The target is an antibiotic biosynthesis monooxygenase from Devosia sp., possibly a single domain of the protein.

Target sequence: MSLEPVTIIARIAPKAGRTSQLREVLVAMVAPTNREAGCVVYNLHEHPGEDGPTYSFYEVWLSQAALDEHMKTAHVQGFIDRLEELVEGEIEIERIRLLNDN

The starting binder is a 65-residue minibinder: LSRMDRMRKELRDLFIEYWNEGVSPEDILKEAISEINDDYGLTDEEIEELKEFFDIVAKFYEGMQ

A model of the two together, with the target as the first chain:
């Protein structure tokens, strides 16, 4: 079966007073995620705003199975355990497709 | 991790290193395959699988520019 990459954008807003703690947790996920065998791209972005920064990940996974394995990792589970503490509302996730024809 | 998984990780790491230095994907592929072959002793089938993976990596990194 051919590889079918999965591309997502995840948007994450900190709870009031939790921005630096959320940033630290998100930054700490970058290195271990980039070491996962199925990770093609994993980039964290800070977005300025009037109410303080928000965050996004641009992620490309080799396949849906690779993304499923990512969700099981200790670094992701550790973040999930702290969502109610650190994150305002829910994480917004969009599945997108690259249209560049290079 | 499977043998192919380890080789893909090495290929992606090499891609990112050379990409950040401004090396073209064409030149990265040649150098990276040579290095992985030295480490693992690649079969023709493994080379083709690595090239397929490489094309995905290069496509998405080029798409971010």
């Amino acid at each position: 079966m051919s590889l079918e990459p999965v591309t997502i954008i995840a948007r994450i807003a900190p709870k009031a007073g939790r921005t630096s703690q959320l940033r630290e947790v998100l930054v700490a996920m970058v290195a271990p995620t980039n070491r996962e065998a199925g990770c093609v791209v994993y980039n964290l972005h800070e977005h300025p705003g009037e109410d303080g920064p928000t965050y996004s990940f641009y992620e490309v996974w080799l396949s849906q199975a690779a993304l499923d394995e990512h969700m099981k990792t200790a670094h992701v589970q550790g973040f999930i355990d702290r969502l109610e503490e650190l994150v305002e509302g829910e994480i917004e996730i969009e599945r997108i497709r690259l249209l560049n024809d290079n | 991790l499977s043998r192919m998984d380890r080789m893909r990780k090495e290929l992606r790491d090499l891609f990112i290193e050379y990409w950040n230095e401004g090396v073209s994907p064409e030149d990265i592929l040649k150098e990276a395959i040579s290095e992985i072959n030295d480490d693992y002793g690649l079969t023709d089938e493994e080379i083709e699988e690595l090239k397929e993976f490489f094309d995905i990596v290069a496509k998405f990194y080029e798409g971010m520019q």

The site spans strands, loops and the edge of a helix. The binder's first helix lies against target Asn34, Arg35, Ala37 and Cys39, while its third covers a largely hydrophobic surface that includes Leu3, Pro5, Val40, Val41, Tyr58, Val60, Leu62 and Leu98.

All structures and outcomes here come from a computer model's assessment of the interface, and none is a laboratory measurement. Each design is compared with the parent sequence, meaning the best one so far, and mutations are always in the binder.

## Design 1

What does G63A do near the end of helix 3?

Predicted binding is reduced. Gly63 only grazes target Leu98 and Asn100, and with alanine there the model cannot place the binder confidently. The contacts do not explain why one methyl group matters. Glycine stays.

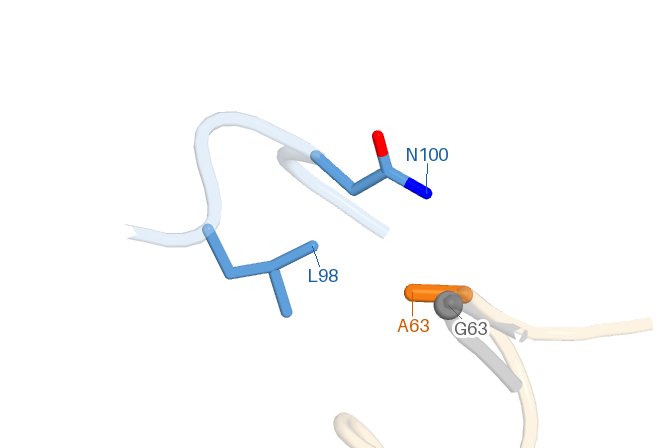
G63A overlaid on the parent's pose near target Leu98 and Asn100, with the old side chain gray, the new one orange and target residues blue. These views use one predicted model apiece and draw its polar contacts as dashes; the text counts only contacts that most of the models share.

## Design 2

How does I56V, in the middle of helix 3, compare?

It reduces predicted binding. Ile56 nestles against target Leu3, Pro5 and Val40, whereas the valine design has no reliable binding mode. One carbon shorter, valine may underfill this hydrophobic patch, and isoleucine is retained.

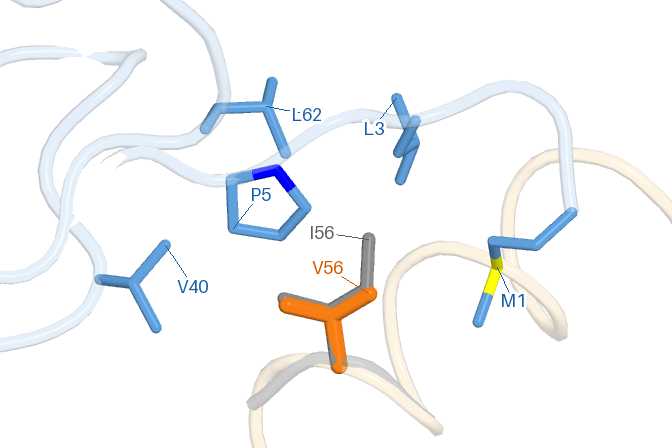
I56V beside target Leu3, Pro5, Val40 and Leu62.

## Design 3

What happens when F60Y adds a hydroxyl to a ring on helix 3?

Predicted binding is essentially unchanged. Tyr60 rests on target Pro5, Val60 and Leu98, just as Phe60 does. The shared ring seems to do the work, so the parent sequence keeps phenylalanine.

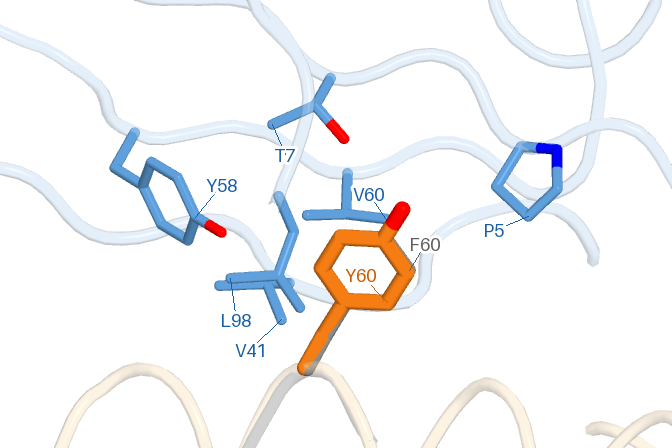
F60Y among target Pro5, Val60 and Leu98.

## Design 4

What follows from V57R, also on helix 3?

Predicted binding is sharply reduced. Val57 makes only slight contact with target Val40, and the arginine design cannot be placed with confidence. A long, charged side chain probably fits poorly beside this nonpolar strand. Valine remains.

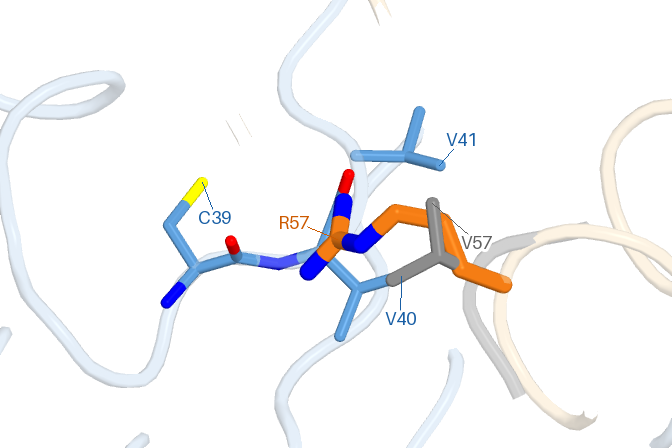
V57R overlaid on the parent's pose near target Cys39, Val40 and Val41.

## Design 5

How does the binder respond to a different ring, with F60H?

The result is a large reduction in predicted binding. Phe60 covers target Pro5, Val60 and Leu98, but histidine yields no dependable arrangement. Its smaller, more polar ring is likely a poor match for these hydrophobic partners, and the mutation is dropped.

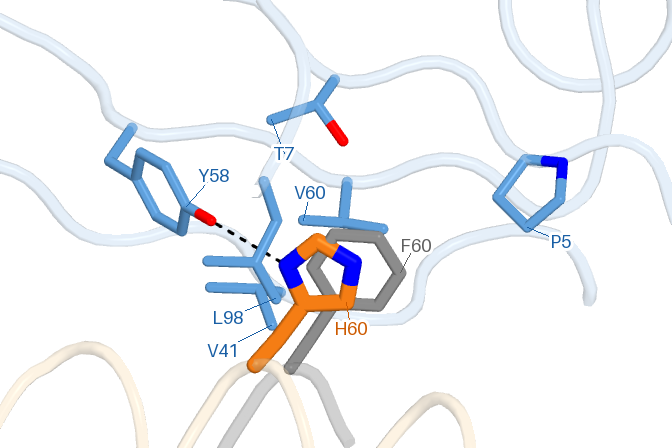
H60 and the original ring in the F60H design, near target Pro5, Val60 and Leu98.

## Design 6

On helix 1, what is the effect of K9I?

Predicted binding is improved. Lys9 hydrogen-bonds to the backbone of target Arg35 and touches Ala37, while Ile9 packs against both. Binder Tyr61 also loses its hydrogen bond to the target Val40 backbone. Nonpolar packing, or removing a positive charge near Arg35, may outweigh the two lost bonds. This design becomes the parent sequence.

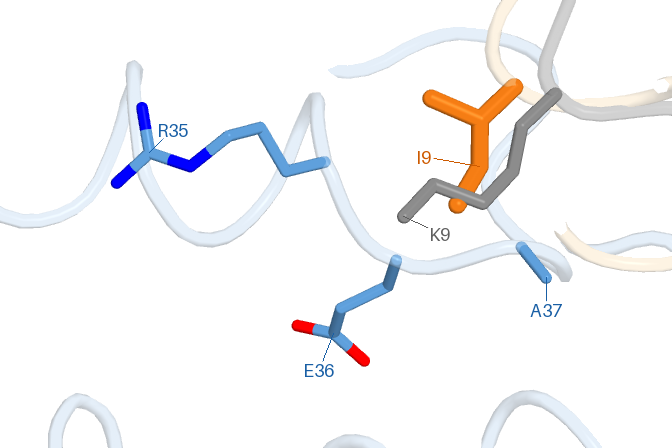
K9I beside target Arg35, Glu36 and Ala37.

## Design 7

With Ile9 in place, what does G63A do?

This time it improves predicted binding. Where glycine skims target Leu98 and Asn100, Ala63 settles against Leu98, and binder Arg8 picks up contact with target Leu62. Alanine offers a methyl group and generally favors helices, but the contrast with Design 1 suggests that its benefit depends on the rest of the binder. Ala63 is carried forward.

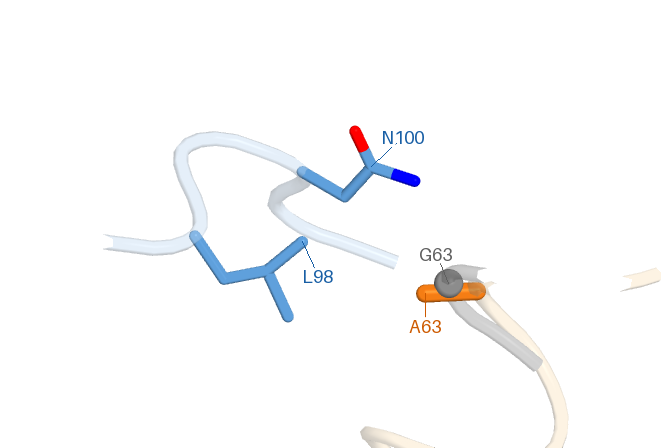
G63A beside target Leu98 and Asn100.

## Design 8

What comes of F53V, which replaces a ring on helix 3 with a small branched side chain?

Predicted binding is improved, and Val53 joins the parent sequence. Both residues touch target Leu62, but the neighboring contacts change. Binder Ile56 trades target Val40 for Leu62, and binder Glu52 reaches target Ser2. Binder Arg12 gains packing on target Asn34 while giving up hydrogen bonds to that side chain and the Val40 backbone. Less bulk may let the helices seat more comfortably.

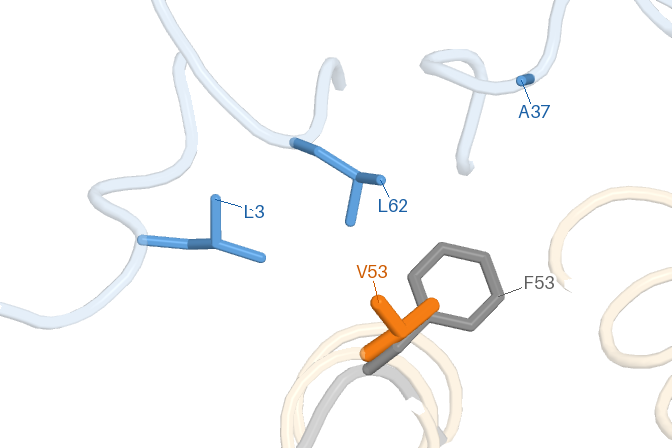
F53V near target Leu3, Ala37 and Leu62.

## Design 9

How does D5V fare near the start of helix 1?

Predicted binding is greatly reduced. Asp5 sits against target Ala37, which Val5 scarcely reaches. Binder Arg12 stops packing on target Asn34 and Val40, although binder Tyr61 gains packing and a backbone hydrogen bond at Val40. Aspartate may help position helix 1, but the contacts leave the size of the drop unexplained. Asp5 stays.

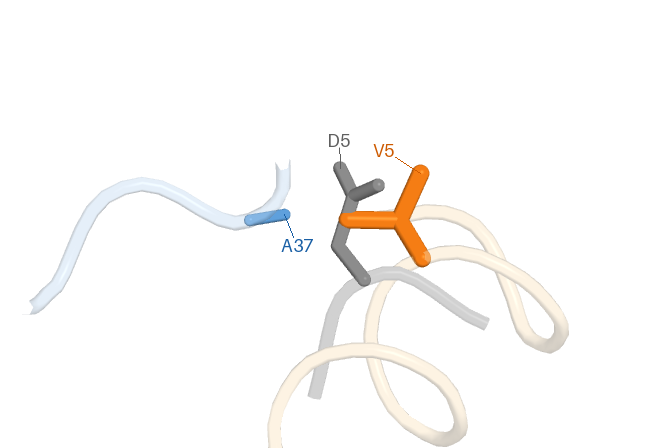
D5V beside target Ala37.

## Design 10

What happens when Y61A shortens a side chain on helix 3?

A steep reduction in predicted binding follows. Tyr61 lies against target Val41, whereas Ala61 has no consistent partner. The binder shifts, and its Arg8, Arg12 and Val57 lose packing on target Leu62, Asn34 and Val40, respectively. The ring appears to brace the wider interface and is kept.

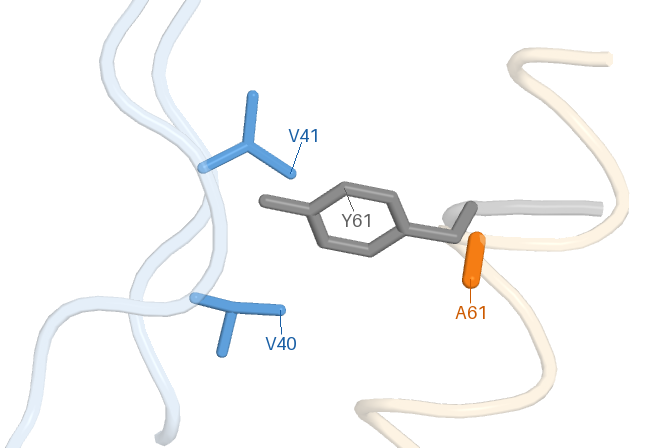
Y61A near target Val40 and Val41.

## Design 11

What is the outcome of R12H on helix 1?

Predicted binding is heavily reduced. Arg12 hydrogen-bonds to the backbones of target Asn34, Glu36 and Cys39 and packs against Asn34, Cys39 and Val40. With histidine, the model finds no convincing placement. Shorter and mostly neutral, histidine probably cannot serve these backbone carbonyls as well. The parent sequence stands.

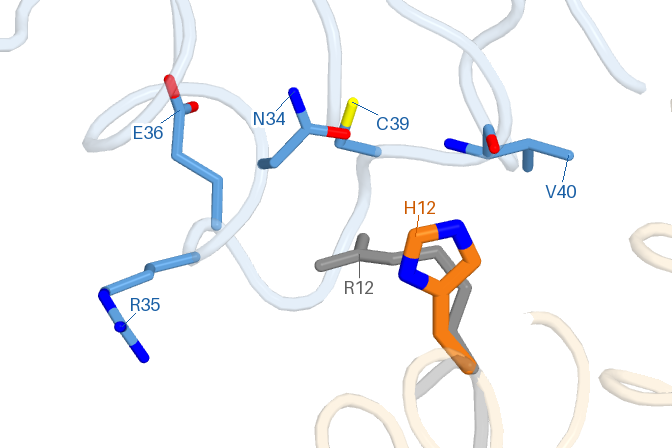
R12H overlaid on the parent's pose near target Asn34, Glu36, Cys39 and Val40.

## Design 12

At the tip of helix 3, what does M64D do?

It greatly reduces predicted binding. Met64 lies on target Val41 and Tyr58, but Asp64 only brushes a different group, target Leu3, Ser63 and Ala65. Binder Tyr61 loses target Val41, and binder Arg12 no longer packs on Val40. A short carboxylate seems unable to replace methionine's flexible, nonpolar chain, so Met64 remains.

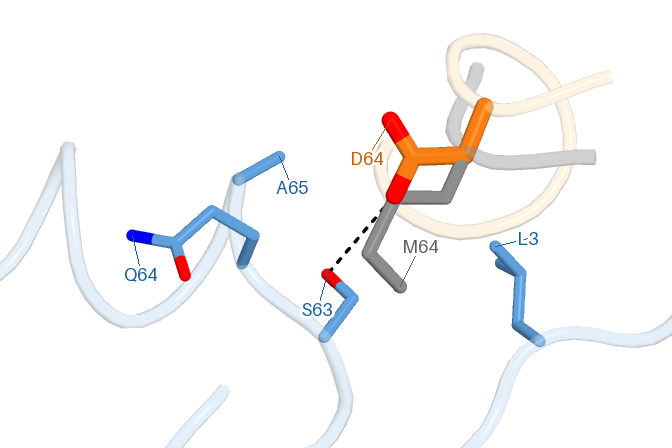
M64D near target Leu3, Ser63 and Ala65, with the parent overlaid on the new pose.

## Design 13

How does F60L, an aliphatic replacement on helix 3, turn out?

Predicted binding is again much reduced, and Phe60 stays. In place of the ring's packing on target Pro5, Val60 and Leu98, leucine leaves the binder's position uncertain. Taken with the tyrosine and histidine designs, this suggests a need for a broad six-membered aromatic ring, beyond hydrophobicity alone.

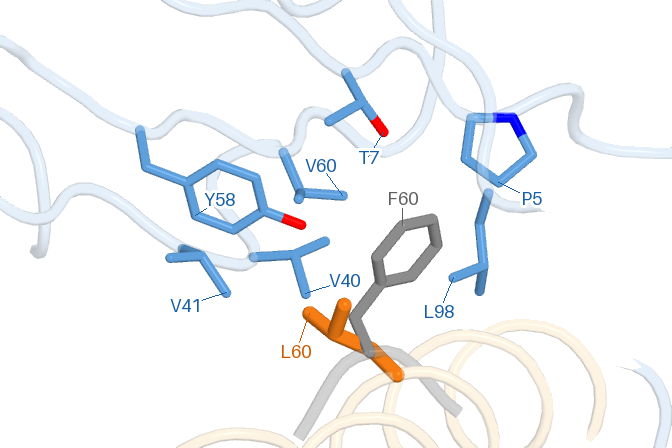
F60L among target Pro5, Val60 and Leu98.

## Design 14

What does V53W change on helix 3?

It reduces predicted binding, so valine is retained. Trp53 adds target Val40 to the Leu62 contact that valine makes. Binder Ile56 regains target Val40, and binder Arg12 exchanges packing on target Asn34 for its earlier hydrogen bonds. However, binder Glu52 loses target Ser2 and a hydrogen bond to the Leu3 backbone. The pattern resembles that of Phe53, suggesting that bulk here favors a poorer fit despite the added contacts.

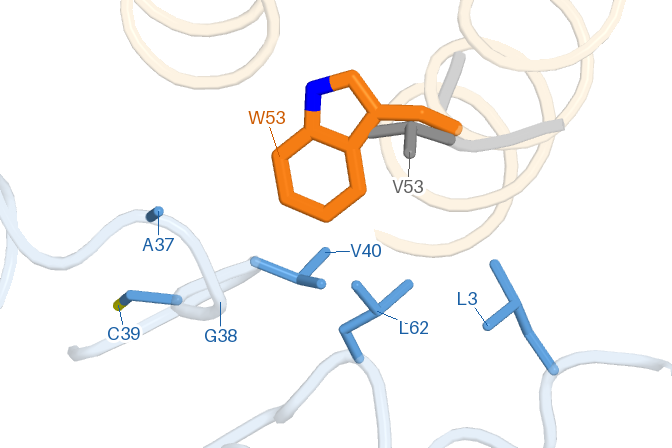
V53W near target Leu3, Val40 and Leu62.

## Design 15

What happens when R12K on helix 1 is combined with K59R on helix 3?

Together they improve predicted binding, and both enter the parent sequence. Lys12 makes fewer contacts than arginine, holding on to target Cys39 through packing and a backbone hydrogen bond, and bonding to the Asn34 side chain. Arg59 preserves lysine's packing on target Leu98 and adds hydrogen bonds to the Leu98 and Asn100 backbones. Binder Asp13 also forms a salt bridge with target Arg35, and binder Ile56 regains target Val40. The new polar contacts may help, but neither mutation is tested alone, so neither can take the credit.

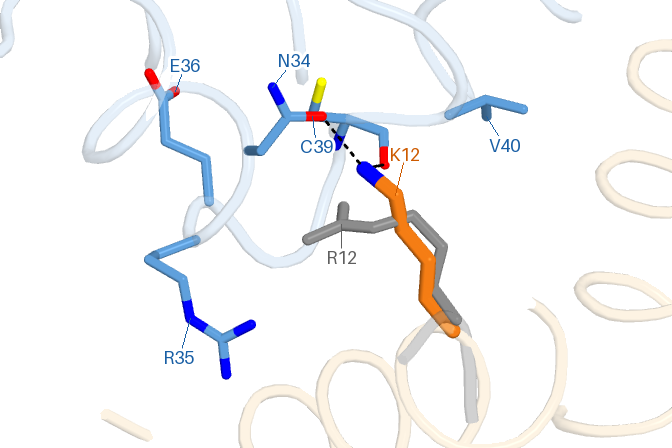
R12K beside target Asn34, Arg35, Cys39 and Val40.

## Design 16

What is the effect of reversing a charge on helix 1 with K12E?

Predicted binding is drastically reduced. Lys12 donates hydrogen bonds to target Asn34 and the Cys39 backbone, while the glutamate design has no trustworthy placement. A carboxylate cannot donate these bonds and is probably repelled by the carbonyl oxygens. Lysine stays.

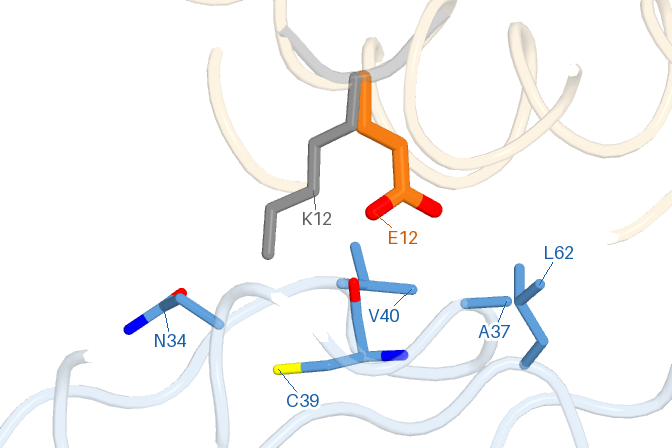
K12E overlaid on the parent's pose near target Asn34, Cys39 and Val40.

## What the predictions favor

Design 15 is the best overall, carrying K9I, R12K, F53V, K59R and G63A. Its predicted binding is greatly improved over the start, and its interface is modelled with confidence.

Final sequence: LSRMDRMRIELKDLFIEYWNEGVSPEDILKEAISEINDDYGLTDEEIEELKEVFDIVARFYEAMQ

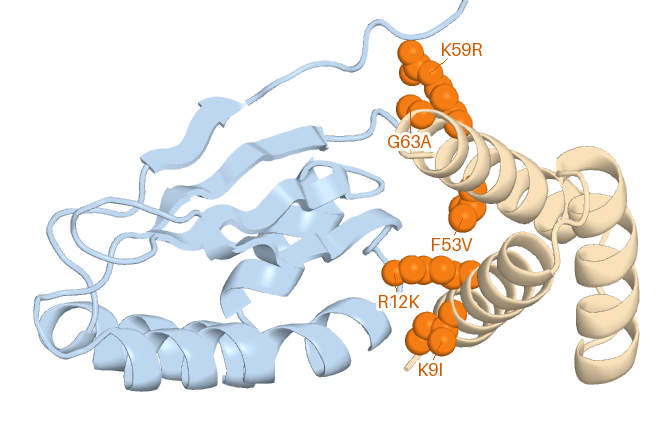
The final complex, with the target pale blue, the binder pale orange and side chains that differ from the start shown as orange spheres.

On binder helix 3, the predictions favor a well-fitted hydrophobic face: Ile56 against target Leu3, Pro5 and Val40; phenylalanine or tyrosine at 60 over target Pro5, Val60 and Leu98; and Tyr61 and Met64 on target Val41. Compact valines suit binder positions 53 and 57, and Ala63 helps once Ile9 is present.

On helix 1, they favor Asp5 and Ile9 beside target Ala37, with a long, positive hydrogen-bond donor at 12 facing target Asn34 and Cys39. Lys12 with Arg59, which reaches the target's C-terminal loop, is the best pairing tested.

The predictions argue against shortening binder positions 56 or 61, bulky rings at 53, arginine at 57, aspartate at 64, valine at 5, histidine or leucine at 60, and histidine or glutamate at 12.